Substitutions in a nanobody directed at a Streptomyces HNH nuclease domain

The target was an HNH nuclease domain-containing protein from Streptomyces, represented by this sequence: MARKVKELEGDQCQICGTALRYLNRPYSEAAHIRGLGRPHHGPDELQNLLCLCANCHVLFDGLEIYVAPDGLVRGTRGSREPRPLRRDPRHPMDEAHLGYHRNLCNLNARKPAAD

The starting binder was a nanobody (VHH) of 120 residues: EVQLVESGGGLVQPGGSLRLSCAASGFTFSNYNMAWFRQAPGKEREFVAESLPNGRAYYGASVVGRFTMSRDDSKNTVYLQMNSLRAEDTAVYYCAAGREPFNPVGADYWGQGTLVTVSS

Structure prediction before any mutation:
Amino acid sequence: MARKVKELEGDQCQICGTALRYLNRPYSEAAHIRGLGRPHHGPDELQNLLCLCANCHVLFDGLEIYVAPDGLVRGTRGSREPRPLRRDPRHPMDEAHLGYHRNLCNLNARKPAAD
Amino acid sequence: EVQLVESGGGLVQPGGSLRLSCAASGFTFSNYNMAWFRQAPGKEREFVAESLPNGRAYYGASVVGRFTMSRDDSKNTVYLQMNSLRAEDTAVYYCAAGREPFNPVGADYWGQGTLVTVSS
Repeated sequence: MARKVKELEGDQCQICGTALRYLNRPYSEAAHIRGLGRPHHGPDELQNLLCLCANCHVLFDGLEIYVAPDGLVRGTRGSREPRPLRRDPRHPMDEAHLGYHRNLCNLNARKPAAD
Repeated sequence: EVQLVESGGGLVQPGGSLRLSCAASGFTFSNYNMAWFRQAPGKEREFVAESLPNGRAYYGASVVGRFTMSRDDSKNTVYLQMNSLRAEDTAVYYCAAGREPFNPVGADYWGQGTLVTVSS
């Protein structure tokens, strides 16, 4: 599934649009929306994957950004300019996984920021 | 002289359809990514769709499944077929060309826009 999502999205970050090259080849990362392991038990399926650059992958896993129900990518603490998630139409997306991740972001936003 | 000229905008009811066109001239069309953006009053330009020279198309998540972008390199033209239109699709729609037009700063050329109004 990781290889498929990167092929569908052309190794271009769905959040910021960055198209990295590494060792003279396209480089991107397959990010699970709902984590596979404990405690989240997300499925290993295309509907649970995004194609991201390293920076956006870190931010997404770190619960700093999320995909809203309107399809816009927003910052968890409200400081980011909203942008549409970039999608190939053959890339199915499951709102249940996006909603799960977004709920984790909402819970994270209620915690005091470090410093 | 580079020109991007949009057409096909108009008034349409919710659930209706429109087809936008953008005719391009003054650059090597087959070397450029083409894109559609839209801007509602008081908002930033929002990415709608992008068409690559290899024939792949990408969409903003709010329009995927409803909008279809295509390009015809022999006519230097891109199209945006908009189906299942909603009130929130009301905006001025802009054609753009660039190397990375998904980001507005990555667009080298912009058209003047065509107005789409979705109202009952």

Residues were numbered sequentially along each chain, without an antibody numbering scheme. Nothing was measured in the laboratory, and all structures and effects on binding were computational predictions.

The site joined two stretches of the target, one around Glu9 to Gly17 and the other around Pro84 to Arg90. The nanobody met them with its framework and two of its complementarity-determining regions, CDR2 and CDR3. In CDR2, Glu50 formed a salt bridge with target Arg86, Tyr58 lay across both stretches, and the backbone of Tyr59 paired with that of target Arg87. Framework residues Phe47 and Val64 rested on target Pro84 and Pro89, respectively, while Phe102 and Asn103 of CDR3 reached target Cys16 and Arg83.

For the binder in complex with the target, p.Arg56Lys/p.Pro104Leu was a predicted affinity-enhancing change. In CDR2, Arg56 had hydrogen-bonded to the backbone of target Glu7. Lys56 instead bonded to the backbone of Leu8, lay against Glu9 and formed a salt bridge with Asp88, although it remained near the positive Arg90. In CDR3, Leu104 reached target Pro84, whereas proline had made no lasting contact. Elsewhere, binder Leu52 met target Gln12, Tyr58 gained a hydrogen bond to the target backbone at Glu9, and Phe102 left target Arg83. Both charge pairing and nonpolar packing plausibly helped, but their shares could not be separated. This became the working design, the base for further substitutions.

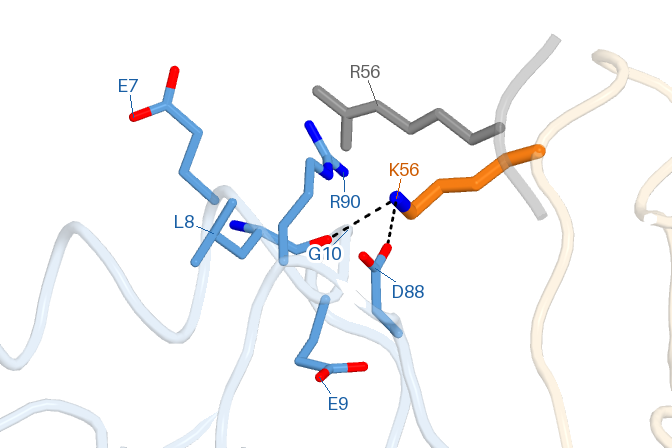
The p.Arg56Lys substitution, with the old side chain in gray, the new one in orange, and target residues including Glu7, Leu8, Glu9, Asp88 and Arg90 in blue. Dashes in these pictures mark polar contacts in a single prediction; a bond that most other predictions lack is treated as absent in the text.

Relative to the working design, p.Tyr58Gly/p.Asn103Thr was predicted to strongly disfavor complex formation. The variant could not be placed reliably on the target and was dropped. Glycine removed the CDR2 ring that had lain against target Glu9, Gln12 and Arg86, whereas Asn103 in CDR3 had only grazed target Arg83 and Pro84. The missing ring was therefore the likelier cause, though it was not isolated.

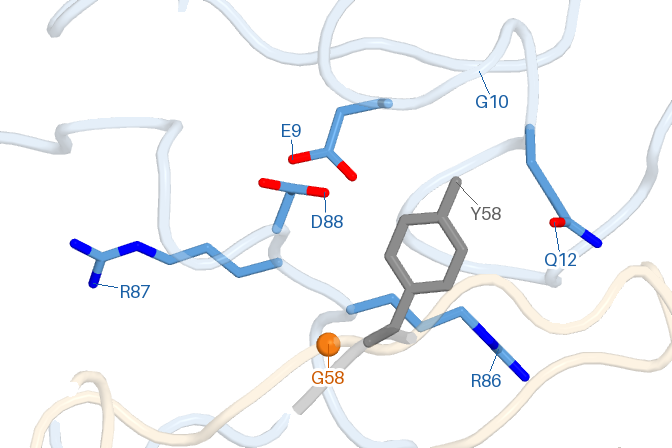
The p.Tyr58Gly substitution beside target Glu9, Gln12 and Arg86.

Variant p.Tyr59Gln/p.Val105Ala was predicted to be sharply affinity-lowering and was set aside, having yielded no dependable complex. Besides its backbone bond to target Arg87, Tyr59 in CDR2 had rested on target Pro89, while Val105 in CDR3 had scarcely reached target Glu81. Aromatic rings pack well against proline, and a flexible, polar glutamine may have been a poor replacement.

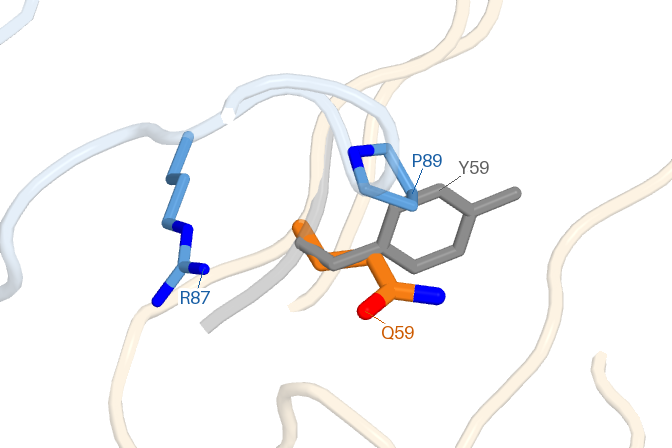
The p.Tyr59Gln substitution beside target Arg87 and Pro89.

The p.Leu52Ile/p.Phe102Tyr variant was computed to be a strongly affinity-reducing change and was not kept. Leu52 in CDR2 had touched target Gln12, and Phe102 in CDR3 had used its backbone to hydrogen-bond with target Arg86. Moving a branch point and adding a hydroxyl were modest changes, yet no credible binding arrangement emerged. The earlier contacts did not explain so large a loss.

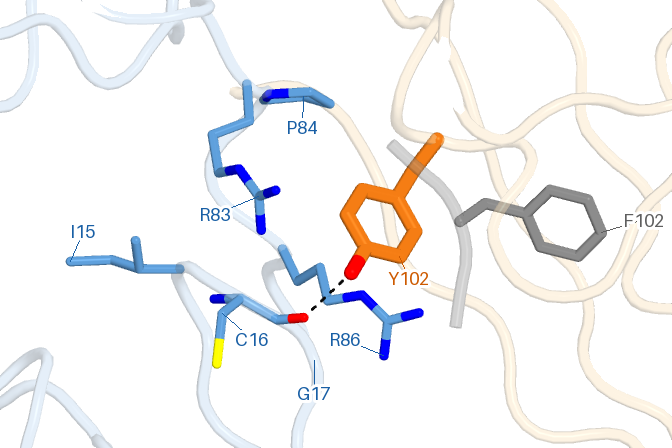
The p.Phe102Tyr substitution with target Cys16, Gly17, Arg83, Pro84 and Arg86.

Compared with the working design, p.Lys56Gly/p.Tyr58Asn seemed in the predictions to disfavor complex formation severely. Its position on the target was unresolved, and it was discarded. The pair removed both the lysine that bridged to target Asp88 and the ring that covered target Glu9, Gln12 and Arg86. Either loss from CDR2 might have been enough.

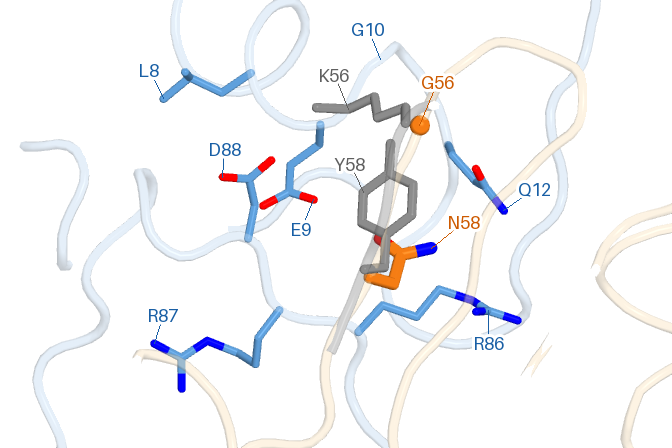
The p.Lys56Gly/p.Tyr58Asn variant laid onto the earlier design's pose, with target Leu8, Glu9, Gln12, Arg86 and Asp88.

Variant p.Tyr58Ile was classed as strongly affinity-lowering in the predictions, gave no trustworthy complex and was rejected. Here the loss belonged to position 58 alone. Isoleucine offered nonpolar bulk but neither a flat ring nor a hydrogen-bonding side chain, which suggested that hydrophobicity was insufficient against the polar target residues Glu9, Gln12 and Arg86.

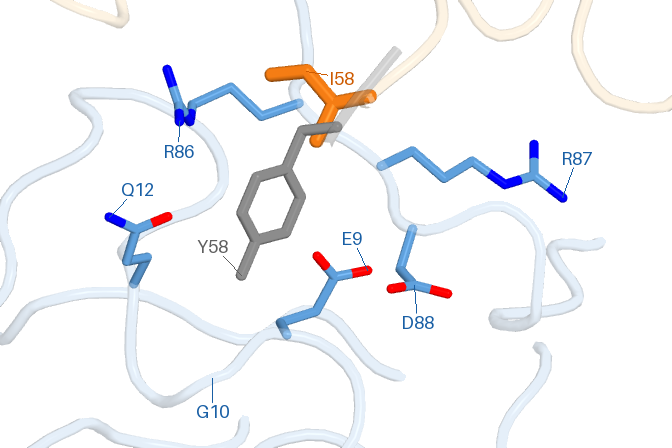
The p.Tyr58Ile substitution among target Glu9, Gln12, Arg86 and Asp88.

In the modelled complex, p.Tyr58His was an affinity-enhancing change. Histidine preserved tyrosine's packing against target Glu9, Gln12 and Arg86 and its bond to the Glu9 backbone, and it added hydrogen bonds to the side chains of Glu9 and Gln12. A smaller flat ring, with nitrogens able to donate or accept hydrogen bonds, apparently matched this polar patch more closely. His58 joined Lys56 and Leu104 in the working design.

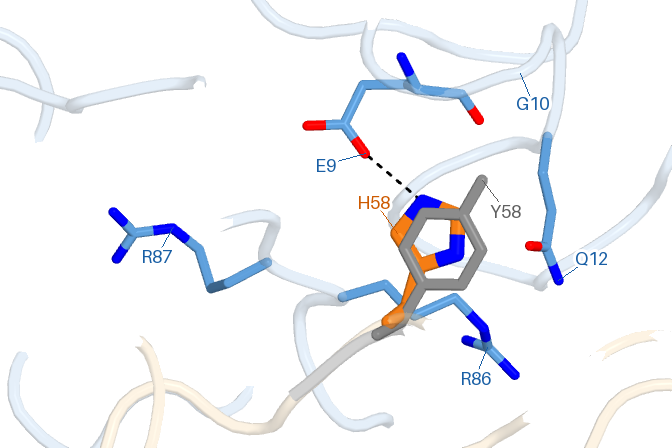
The p.Tyr58His substitution beside target Glu9, Gln12 and Arg86.

Relative to this new working design, p.Leu52Lys/p.Lys56Arg was expected to disfavor complex formation greatly. Lys52 merely brushed target Gln12 and Ala19, where leucine had sat against Gln12. Arg56 kept the bond to the target Leu8 backbone but shifted its packing from Glu9 to Gly10 and lost the Asp88 salt bridge, while staying near Arg90. Binder Leu104 also lost the contacts it had by then made with target Leu72 and Pro82. Repulsion without a compensating salt bridge may have contributed, and neither substitution was retained.

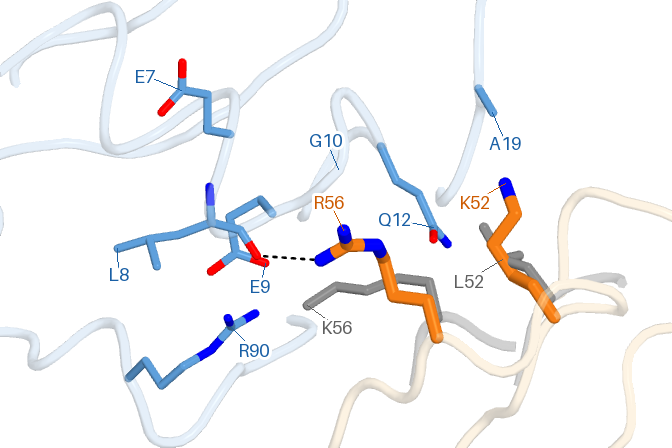
The p.Leu52Lys/p.Lys56Arg substitutions with target Leu8, Gly10, Gln12, Ala19 and Arg90.

Variant p.Asn31Ser was predicted to be roughly affinity-preserving. Neither asparagine nor serine at this CDR1 position made a persistent contact with the target, consistent with a residue outside the interface. The working design kept Asn31.

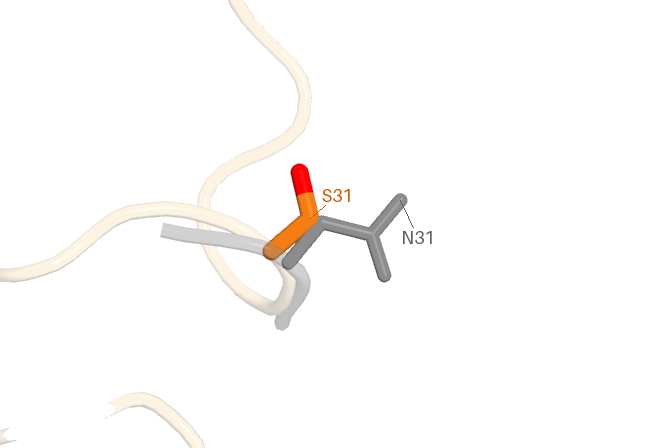
The p.Asn31Ser substitution, with no target residue close enough to be drawn.

The p.Pro53Thr variant was a computed affinity-reducing change and was not adopted. Neither residue at this CDR2 position engaged the target steadily, although Leu104 in CDR3 lost touch with target Leu72 and Pro82. Direct contacts did not explain the result. Proline restricts the backbone and may have helped hold CDR2 in shape.

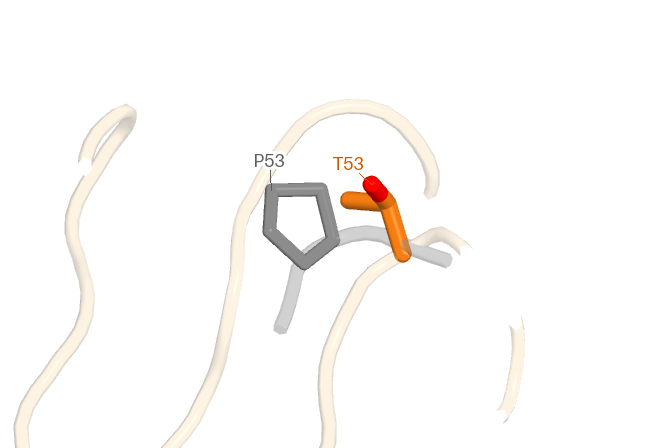
The p.Pro53Thr substitution, with no target residue within drawing range.

Against the working design, p.Pro101Arg/p.Leu104Glu was predicted to disfavor complex formation heavily. It could not be positioned with confidence and was abandoned. In CDR3, Pro101 had lain on target Gly17, and Leu104 on target Leu72, Pro82 and Pro84. A carboxylate would have found no charge partner among those three nonpolar residues, and arginine could have crowded Gly17 or loosened the loop. The pairing left these explanations unresolved.

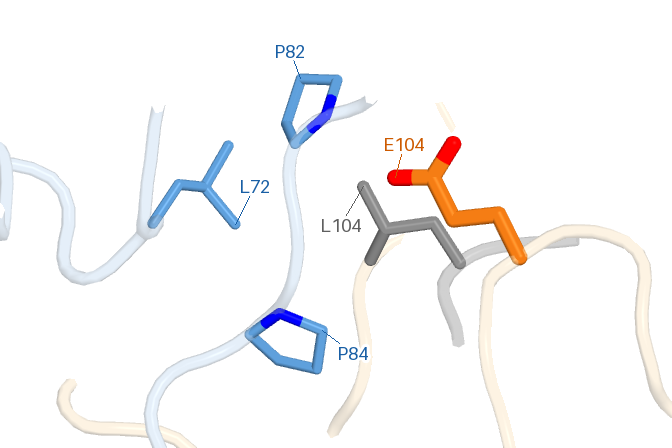
The p.Leu104Glu substitution laid onto the earlier design's pose, with target Leu72, Pro82 and Pro84.

Variant p.Glu50Ser/p.Pro101Asn was modelled as severely affinity-lowering, with no well-defined complex, and was dropped. Serine in CDR2 could not reproduce the salt bridge from Glu50 to target Arg86, and asparagine replaced the CDR3 proline that had met target Gly17. The lost charge pair was a plausible cause, but so was the loss of Pro101, which this design shared with the preceding one.

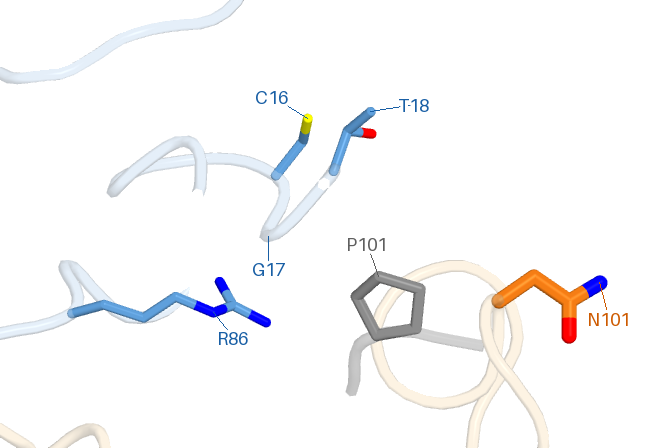
The p.Pro101Asn substitution laid onto the earlier design's pose, with target Cys16, Gly17, Thr18 and Arg86.

For the binder with its target, p.Leu52Lys/p.His58Tyr was predicted to be a strongly affinity-reducing change. No reliable arrangement was found, and the working design stood. The pair gave up histidine's hydrogen bonds to the target Glu9 and Gln12 side chains, along with the leucine that lay against Gln12. Tyr58 had supported a defined complex earlier, so suspicion fell on Lys52 or on the combination.

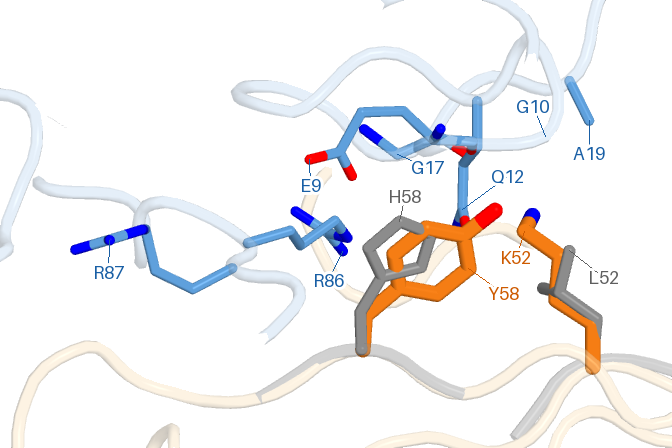
The p.Leu52Lys/p.His58Tyr variant laid onto the earlier design's pose, with target Glu9, Gln12, Ala19 and Arg86.

Relative to the working design, p.Tyr59His/p.Leu104Ile seemed, as computed, to strongly disfavor complex formation. His59 retained the backbone bond to target Arg87 but no longer covered Pro89. Ile104 kept target Leu72 and Pro84 but missed Pro82. Each substitution thus gave up packing against a proline, suggesting that exact size and shape mattered at one or both positions. Neither was carried forward.

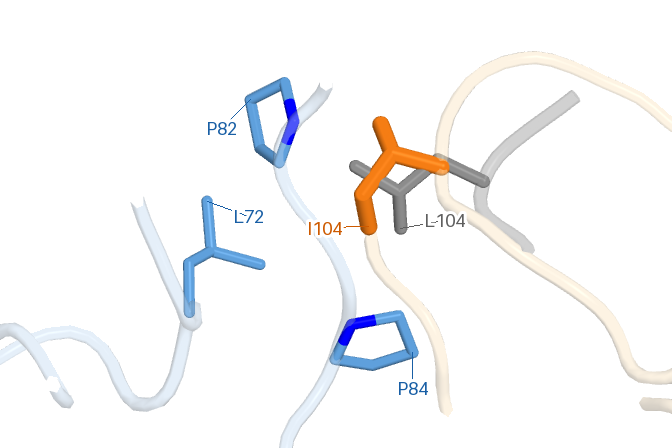
The p.Leu104Ile substitution beside target Leu72, Pro82 and Pro84.

Variant p.Tyr59Gly was predicted to be sharply affinity-lowering, left the binder's placement uncertain and was rejected. Glycine could in principle still have formed the backbone bond to target Arg87, so this single substitution pointed to the side chain. Tyrosine probably both covered target Pro89 and steadied the local backbone, a reading that also fitted the glutamine and histidine variants.

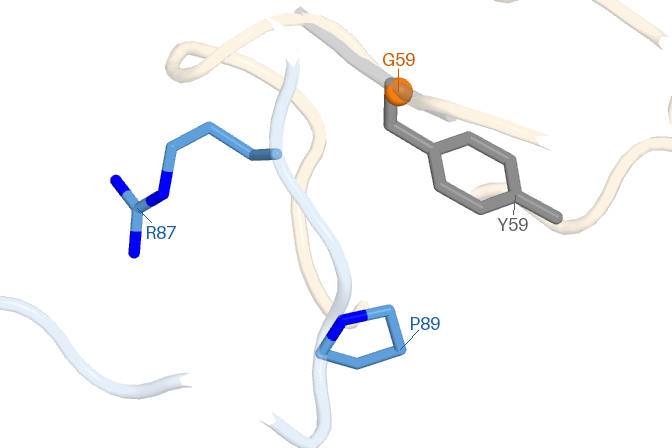
The p.Tyr59Gly substitution laid onto the earlier design's pose, with target Arg87 and Pro89.

In the modelled complex, p.Phe102Pro was an approximately affinity-neutral change. The backbone hydrogen bond from this CDR3 position to target Arg86 survived, which may explain why the aromatic ring was dispensable, although it left the earlier tyrosine-containing variant unexplained. Binder Glu50 gained packing against Arg86, while Leu104 lost target Leu72 and Pro82, so losing those contacts did not always bring a net penalty. The working design kept Phe102.

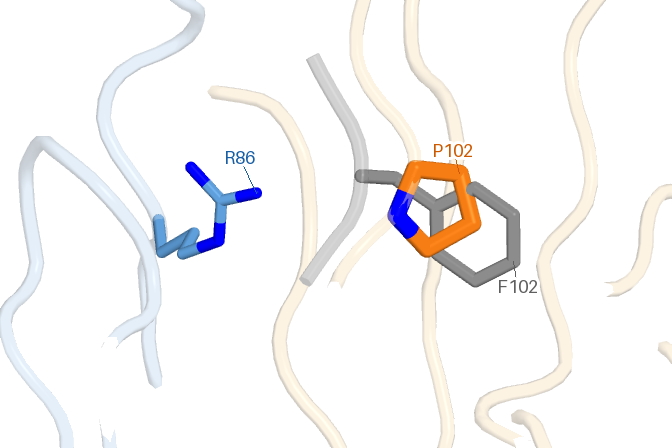
The p.Phe102Pro substitution beside target Arg86.

Relative to the working design, p.Leu52Asn/p.Ala107Gly was predicted to favor complex formation. In CDR2, Asn52 formed a hydrogen bond with target Gln12, against which leucine had only rested. Neither alanine nor glycine at position 107 in CDR3 held a contact with the target. Pairing one amide with another was the more evident explanation, and neither isoleucine nor lysine had offered that chemistry, but an effect of glycine on the loop could not be excluded. Both substitutions were retained.

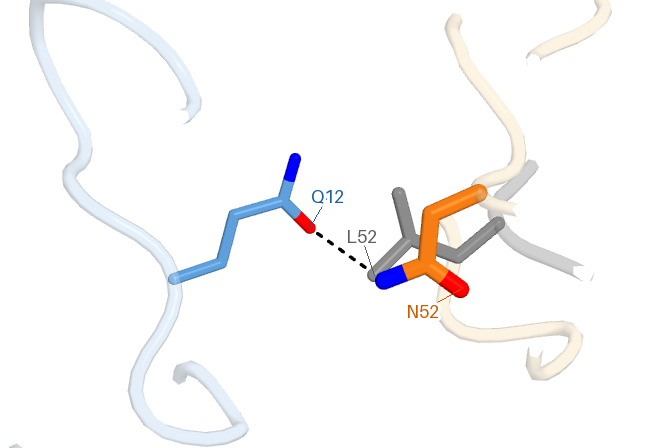
The p.Leu52Asn substitution beside target Gln12.

The best design overall therefore carried p.Leu52Asn/p.Arg56Lys/p.Tyr58His/p.Pro104Leu/p.Ala107Gly. It was predicted to be far better than the starting nanobody, and its interface was modelled with confidence. Its sequence was: EVQLVESGGGLVQPGGSLRLSCAASGFTFSNYNMAWFRQAPGKEREFVAESNPNGKAHYGASVVGRFTMSRDDSKNTVYLQMNSLRAEDTAVYYCAAGREPFNLVGGDYWGQGTLVTVSS

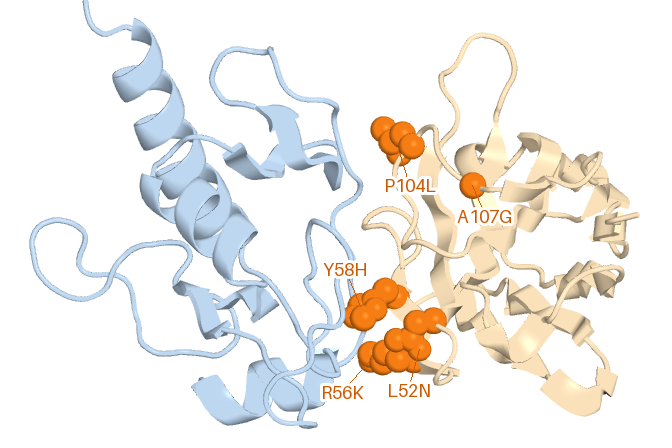
The whole final complex, with the target in pale blue, the binder in pale orange and the side chains that differ from the start as orange spheres.

Taken together, the predictions favored a binder whose CDR2 answered the target's polar groups closely. That meant a flat, hydrogen-bonding ring at position 58, preferably histidine, against target Glu9, Gln12 and Arg86, and tyrosine at 59 to cover target Pro89 beside the backbone pairing with Arg87. Single substitutions supported both preferences, as well as keeping proline at 53. On the weaker evidence of paired substitutions, the predictions favored an acid at 50 for target Arg86, a small amide at 52 for Gln12, and lysine at 56 for Asp88.

Around this polar center, the favored design placed nonpolar side chains: Pro101 on target Gly17, Leu104 on target Leu72, Pro82 and Pro84, and the unvaried framework residues Phe47 and Val64 on target Pro84 and Pro89. Binder position 102 contributed through its backbone. The predictions argued against losing the ring at 58 or shrinking the side chain at 59 and, less certainly, against lysine at 52, new charges at 101 or 104, and treating isoleucine as interchangeable with leucine.